Biochemist: The target is 4a-hydroxytetrahydrobiopterin dehydratase from Chloroflexota: MPRILKIYSPDEIRQRLAGHTDWSLGDDNQLHASYTLKNFAQVMLFVNAIAHLAETANHHPDLLIHDWKHLTISLMTHDQGGITDLDLNLIQQIDALPRYAPA

The starting nanobody, numbered sequentially, is: QVQLQESGGGLVQAGGSLRLSCAASAADISLYNLGWYRQAPGKERAAAAAAYHDGDTDAADSVKGRFTISRDNAKNTVYLQMNSLKPEDTAVYYCAAVHEYDSSKDYWGQGTQVTVSS

Co-folded model of the target and the binder:
Amino acid sequence: MPRILKIYSPDEIRQRLAGHTDWSLGDDNQLHASYTLKNFAQVMLFVNAIAHLAETANHHPDLLIHDWKHLTISLMTHDQGGITDLDLNLIQQIDALPRYAPA
Amino acid sequence: QVQLQESGGGLVQAGGSLRLSCAASAADISLYNLGWYRQAPGKERAAAAAAYHDGDTDAADSVKGRFTISRDNAKNTVYLQMNSLKPEDTAVYYCAAVHEYDSSKDYWGQGTQVTVSS
Repeated sequence: MPRILKIYSPDEIRQRLAGHTDWSLGDDNQLHASYTLKNFAQVMLFVNAIAHLAETANHHPDLLIHDWKHLTISLMTHDQGGITDLDLNLIQQIDALPRYAPA
Repeated sequence: QVQLQESGGGLVQAGGSLRLSCAASAADISLYNLGWYRQAPGKERAAAAAAYHDGDTDAADSVKGRFTISRDNAKNTVYLQMNSLKPEDTAVYYCAAVHEYDSSKDYWGQGTQVTVSS
């Protein structure tokens, strides 16, 4: 039985994404972020921190490490068919993580 | 531990009205989506109406225009005004408090019977 969660409209999502400059709403109705970090070690540290947040929230993004120092994240609430506070809360936590500044 | 207590159910004639109340004990409900699920005989429990934490509301298509949900965060209470009741609305109605993102903090009421006679 689905939980009573609000599914946000695109306009509401864009408003909630104000100040989260790494994140955007894609044409696939998912939230996306792309990062270029200093090197592979920094990508893996960032990914491991994100994995801890995801496990704690019991809400898991797709994570793609590619071209050795790039990370792409995709996020939605699949059983609701849209973007909910599960997604938006996880984005806030990810954005609060310390990370190595780009060289 | 939070408990939800429903009241206001009962027997009513078709076309009549009932007002359900749900009081949350020992909880601040301001971070919760509040709502009512219902389970008709032989059916799965389904969401009937929602009052989201941001002030928006929603209702199942089958009850839109007839049911109005409202919430009073200061009293930790959610209400369901049910008008123009139909025999198809006969169900056990469950109050729910659904945390906006932490499912370990969701709470359910024990349910109240609503019976609509023709």

Structural biologist: All structures and outcomes here are computed predictions, unverified by measurement.

Biochemist: What happens when the nanobody takes Asn33 to Ser, Glu100 to Ile, Tyr101 to Thr and Asp102 to Arg?

Structural biologist: On the target, Asn33 hydrogen-bonds to Ile4's backbone, Glu100 lies against Asp85, Tyr101 touches Leu86 and Asn89, and Asp102 grazes Arg3. The variant comes out ahead in the prediction and becomes the template. Ile100 gains backbone hydrogen bonds with the target's Leu86 and Asn89, Arg102 bonds to Thr56's backbone, and Ser103 bonds to Ala57 and Asn58. Relieving repulsion with Asp85 may help, but no mutation is isolated.

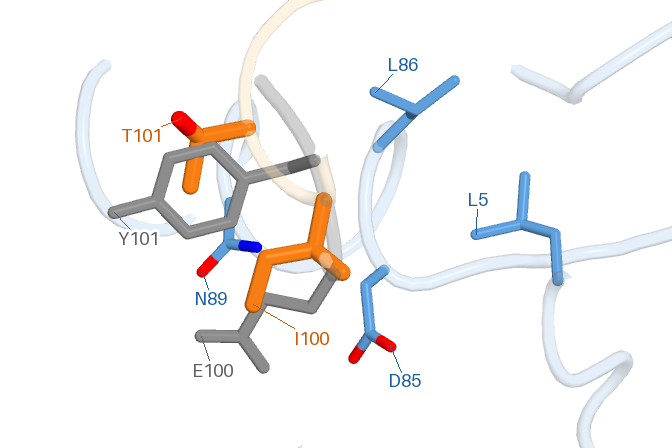
Glu100 to Ile and Tyr101 to Thr near Asp85, Leu86 and Asn89, with old side chains gray, new ones orange and target residues blue. Throughout, dashed lines are the polar contacts of just the one model drawn; the text follows the consensus of the predictions, so the two can differ.

Biochemist: Next, Ser103 to Trp?

Structural biologist: Ser103 nestles against the target's Ala57, Asn58 and Leu86. The predicted effect is negative. Trp keeps those contacts and adds a hydrogen bond to Asp79, so contacts don't explain the loss.

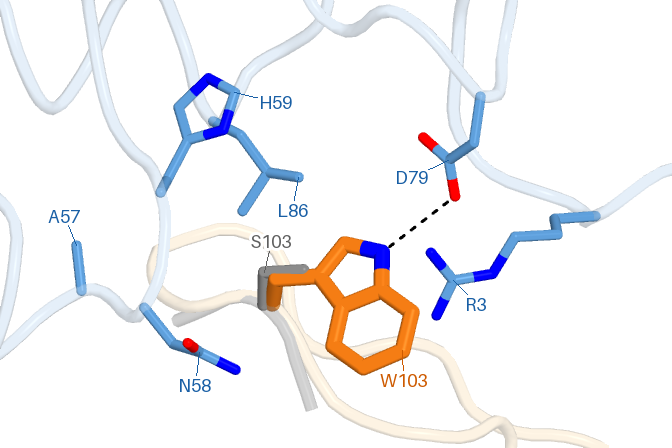
Ser103 to Trp near Ala57, Asn58, Asp79 and Leu86.

Biochemist: And Thr101 to Glu?

Structural biologist: Thr101 rests on the target's Asn89. The prediction is essentially unchanged, so the template stays. Glu makes the same contact, suggesting a tolerant position.

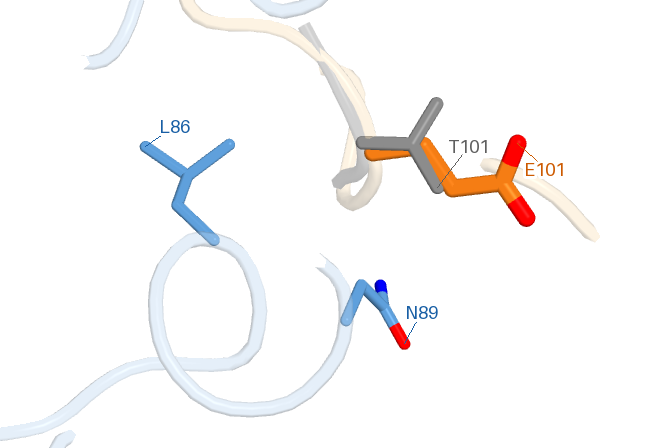
Thr101 to Glu near Leu86 and Asn89.

Biochemist: What about Tyr52 to Gln?

Structural biologist: This CDR2 ring lies against the target's Leu5 and Lys6. The variant comes out level, and Tyr stays. Gln hydrogen-bonds to Arg3's backbone, perhaps offsetting the loss of the Leu5 contact and two salt bridges elsewhere.

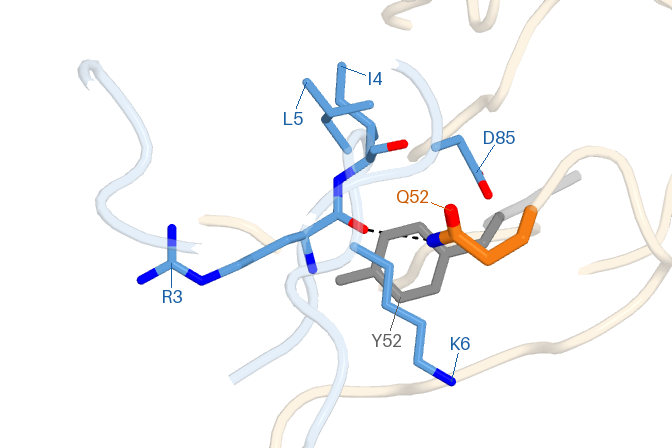
Tyr52 to Gln near Arg3, Leu5 and Lys6.

Biochemist: Now Ser33 to Asp, Val98 to Thr, Ile100 to Glu and Ser103 to Thr?

Structural biologist: Ser33 and Val98 meet the target's Ile4, while Ile100 and Ser103 meet Leu86. This combination is predicted to bind far worse. No reliable complex emerges; added acids near the target's Asp85 are one possible cause.

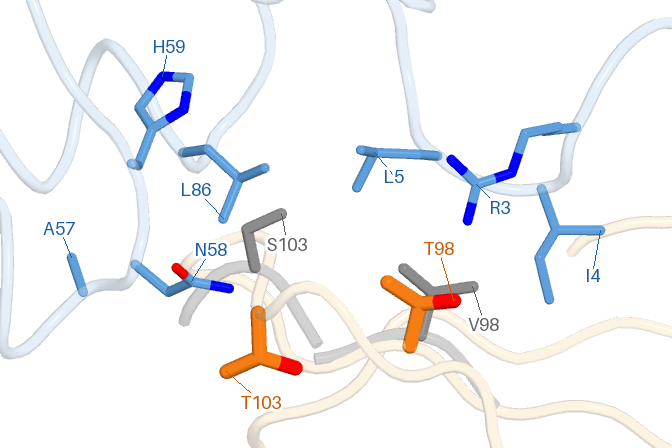
Ser103 to Thr and Val98 to Thr near Ile4, Leu5 and Asn58, with the variant laid onto the earlier pose.

Biochemist: Ala97 to Trp alone?

Structural biologist: Ala97, at the base of CDR3, has no consistent target contact. Trp underperforms severely in silico. The binding mode becomes uncertain, possibly because the large ring disturbs the loop.

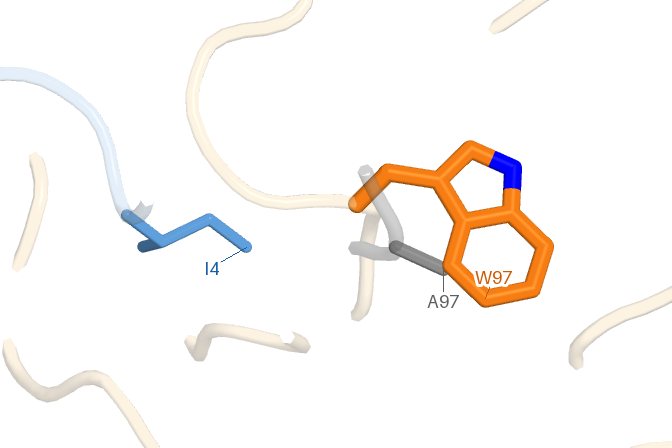
Ala97 to Trp near Ile4, with the variant laid onto the earlier pose.

Biochemist: What does Leu34 to Ala do?

Structural biologist: Leu34, in CDR1, only brushes the target's Ile4. The variant is expected to be a weaker binder. Ala brushes it too, while the nanobody's Asp54 nears the target's like-charged Glu12. Leu may support the fold.

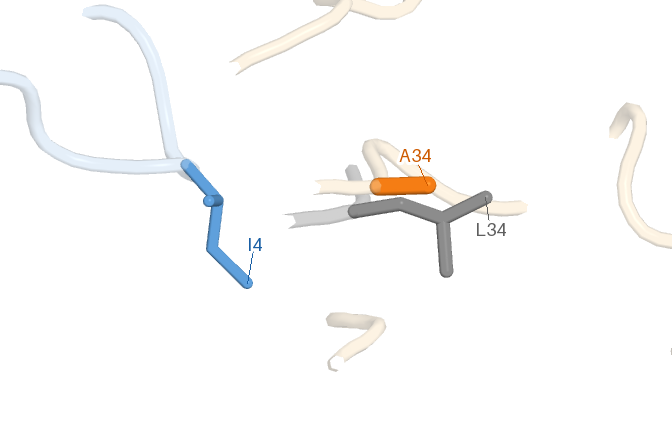
Leu34 to Ala near Ile4.

Biochemist: Then Leu34 to Phe, Tyr52 to Phe, Asp54 to Asn and Ala96 to Tyr?

Structural biologist: Leu34 and Ala96 skim the target's Ile4, Tyr52 covers Leu5 and Lys6, and Asp54 pairs with Lys6. The predicted effect is strongly negative. No placement is convincing, so crowding and a forfeited salt bridge are only guesses.

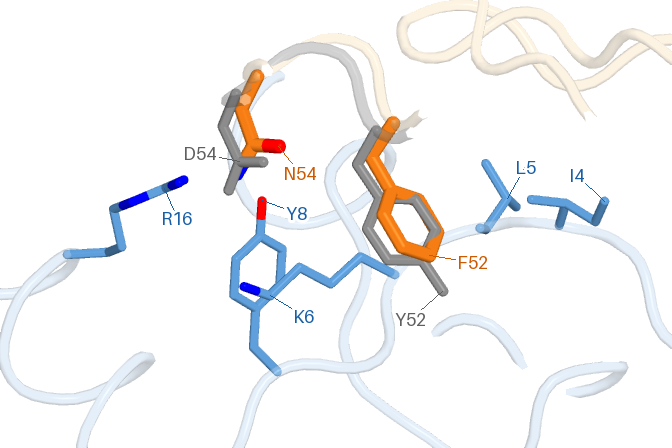
Tyr52 to Phe and Asp54 to Asn near Leu5 and Lys6.

Biochemist: How about Ser33 to Asp, Asp58 to Phe, Val98 to Glu and Ser104 to Gly?

Structural biologist: Ser33 bonds to the target's Ile4 and Val98 touches Ile4 and Leu5; the other two lack steady partners. The variant falls far behind in the prediction. Glu98 gains a salt bridge to the target's Arg3, but Asp106 loses its own. Asp33 gives up the backbone bond and sits near the target's Asp85, probably unfavorably.

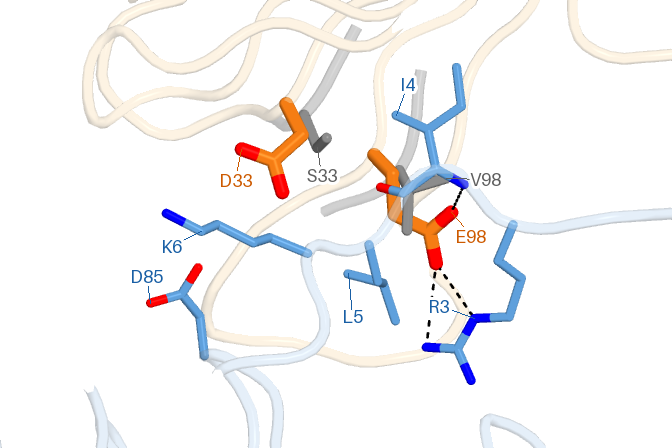
Val98 to Glu and Ser33 to Asp near Arg3, Ile4 and Asp85.

Biochemist: And Arg102 to Tyr?

Structural biologist: Arg102 bonds to the target's Thr56 backbone and touches Ala57. Predicted binding is about the same, so Arg stays. Tyr leans on both residues without that bond, and Thr101 gains one to Asn89, perhaps compensating.

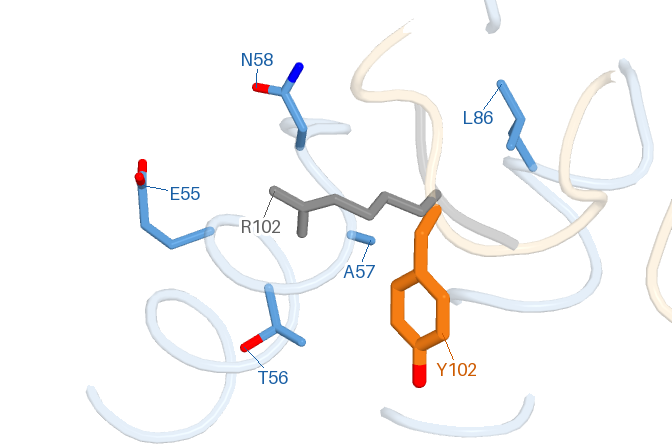
Arg102 to Tyr near Thr56 and Ala57.

Biochemist: What of Tyr52 to Val, Asp58 to Glu, Arg102 to Leu and Asp106 to Glu?

Structural biologist: Tyr52 contacts the target's Leu5 and Lys6, Arg102 meets Thr56 and Ala57, and Asp106 pairs with Arg3; Asp58 has no regular partner. A much weaker binder is expected. Without a dependable structure, the cause is unclear.

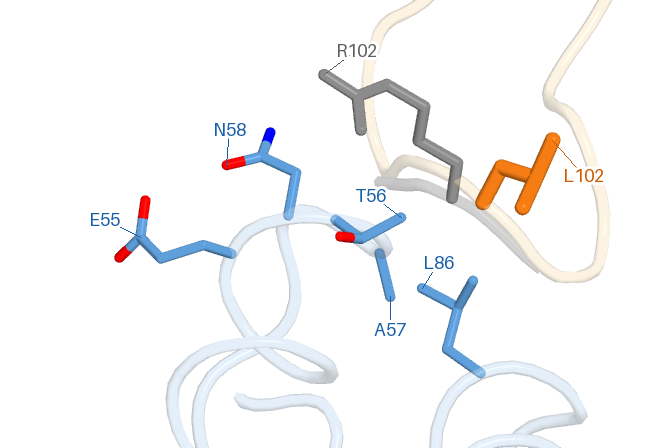
Arg102 to Leu near Thr56 and Ala57.

Biochemist: The next step is Arg102 to Asn.

Structural biologist: Arg102 again starts against the target's Thr56 and Ala57. Asn outperforms it in silico and joins the template. Both contacts persist, and the nanobody's Ser103 and Ser104 form new hydrogen bonds to the target's Asn58, though Ile100 loses its bond to Asn89. The compact amide may let the loop settle better.

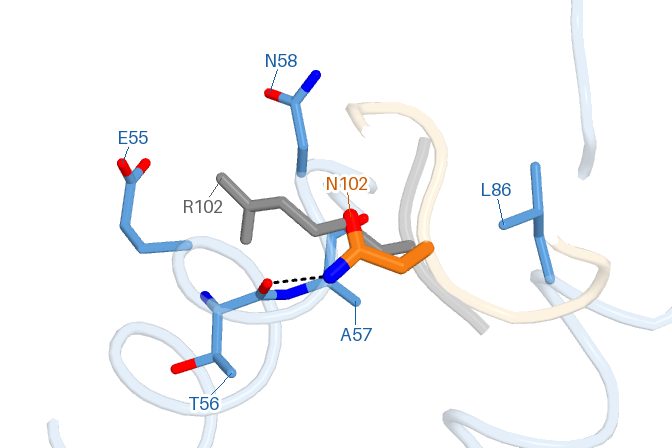
Arg102 to Asn near Thr56, Ala57 and Asn58.

Biochemist: Now Ser33 to Trp, His53 to Tyr, Asp54 to Phe and Ile100 to Arg?

Structural biologist: On the target, Ser33 holds Ile4, His53 grazes Tyr8 and Asp85, Asp54 pairs with Lys6, and Ile100 meets Asp85 and Leu86. The set underperforms badly in silico. It finds no trustworthy orientation, perhaps because of the added bulk.

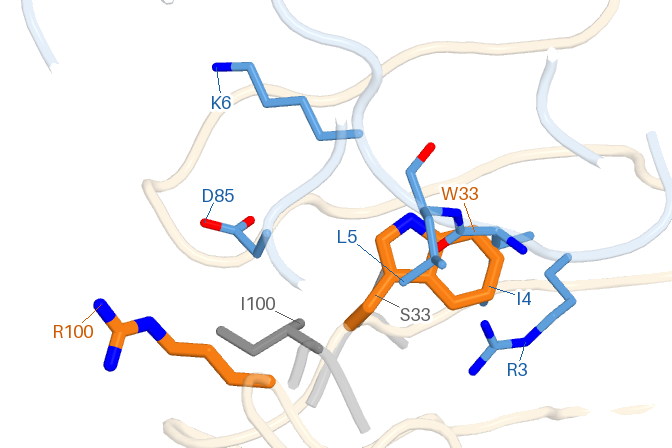
Ser33 to Trp and Ile100 to Arg near Ile4 and Asp85, with the variant laid onto the earlier pose.

Biochemist: Ser33 to Asp, Asn102 to Asp, Ser103 to Thr and Ser104 to Gly?

Structural biologist: These residues hydrogen-bond to the target's Ile4, Thr56, Ala57 and Asn58. The variant is predicted to bind much worse. All those bonds vanish, Thr103 bonds to the target's Arg3 instead, and Asp33 again approaches Asp85. CDR3 appears to slip from its site.

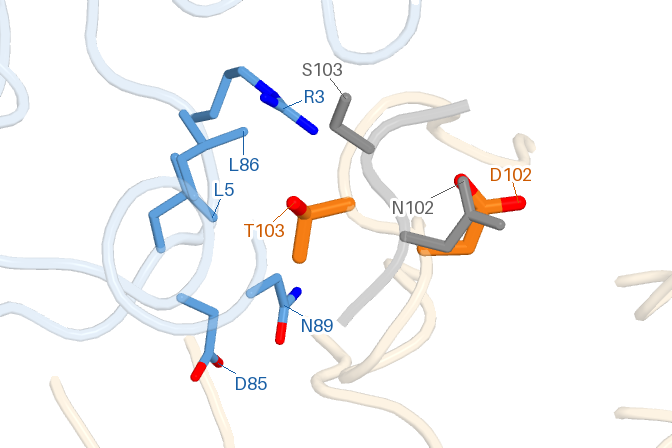
Ser103 to Thr and Asn102 to Asp near Arg3, Leu86 and Asn89, with the old binder laid onto the new pose.

Biochemist: What about Ala50 to His, His53 to Phe, Ile100 to Tyr and Asn102 to Asp?

Structural biologist: Ala50 touches the target's Ile4, His53 skims Tyr8 and Asp85, Ile100 meets Asp85 and Leu86, and Asn102 bonds to Thr56. The predicted effect is sharply negative. The complex is too uncertain to interpret, though larger rings may not fit.

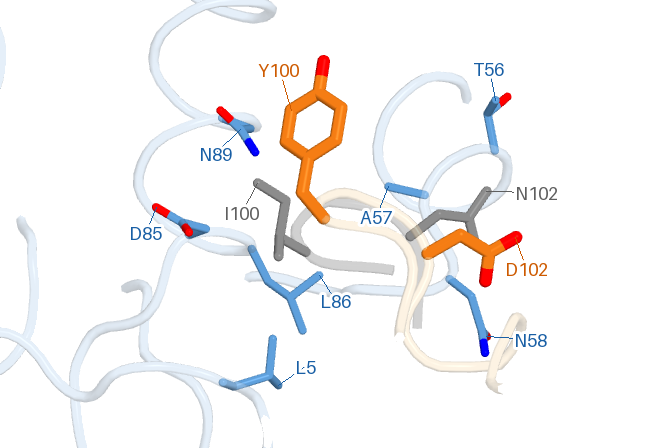
Asn102 to Asp and Ile100 to Tyr near Thr56, Asp85 and Leu86.

Biochemist: And Ser33 to Thr, Leu34 to Ile, Tyr52 to Phe and Ser104 to Gly?

Structural biologist: Ser33 bonds to the target's Ile4, which Leu34 brushes; Tyr52 covers Leu5 and Lys6, and Ser104 bonds to Asn58. The variant comes out far behind in the prediction. Phe52 keeps its contacts, but positions 33 and 37 lose their bonds to the target's backbone, and 103 and 104 theirs to Asn58's side chain. Together, those losses plausibly explain it.

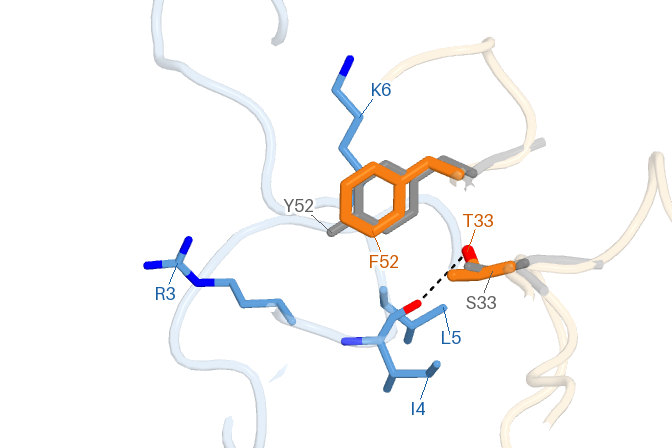
Tyr52 to Phe and Ser33 to Thr near Ile4, Leu5 and Lys6.

Biochemist: Which design is best overall?

Structural biologist: The template carrying Ser33, Ile100, Thr101 and Asn102: QVQLQESGGGLVQAGGSLRLSCAASAADISLYSLGWYRQAPGKERAAAAAAYHDGDTDAADSVKGRFTISRDNAKNTVYLQMNSLKPEDTAVYYCAAVHITNSSKDYWGQGTQVTVSS

It is predicted to bind far better than the start, with a moderately confident interface.

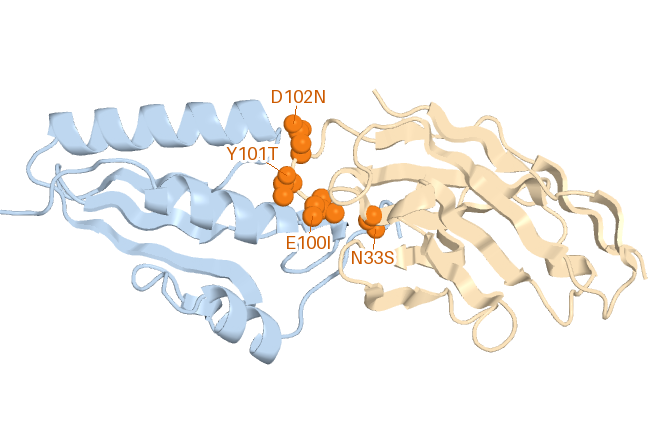
The final complex, with the target pale blue, the binder pale orange and side chains that differ from the start as orange spheres.

Biochemist: So what does this target want?

Structural biologist: The predictions favor a grip on two regions. Along the target's N-terminal stretch, the nanobody's Ser33 and Tyr37 hydrogen-bond to the backbone, while small nonpolar Ala50 and Val98 touch Ile4. Asp54 and Asp56 pair with the target's Lys6, and Asp106 with Arg3.

In the second region, the favored CDR3 places nonpolar Ile100 by the target's Asp85 and Leu86, followed by small polar residues at 102 to 104 that bond to Thr56, Ala57 and Asn58. Position 52 tolerates Gln, and 101 tolerates Glu.

The predictions disfavor Trp at 97 or 103 and Ala at 34. Acids near the target's Asp85 and Gly at the nanobody's 104 also look risky, although that evidence comes only from combined mutations.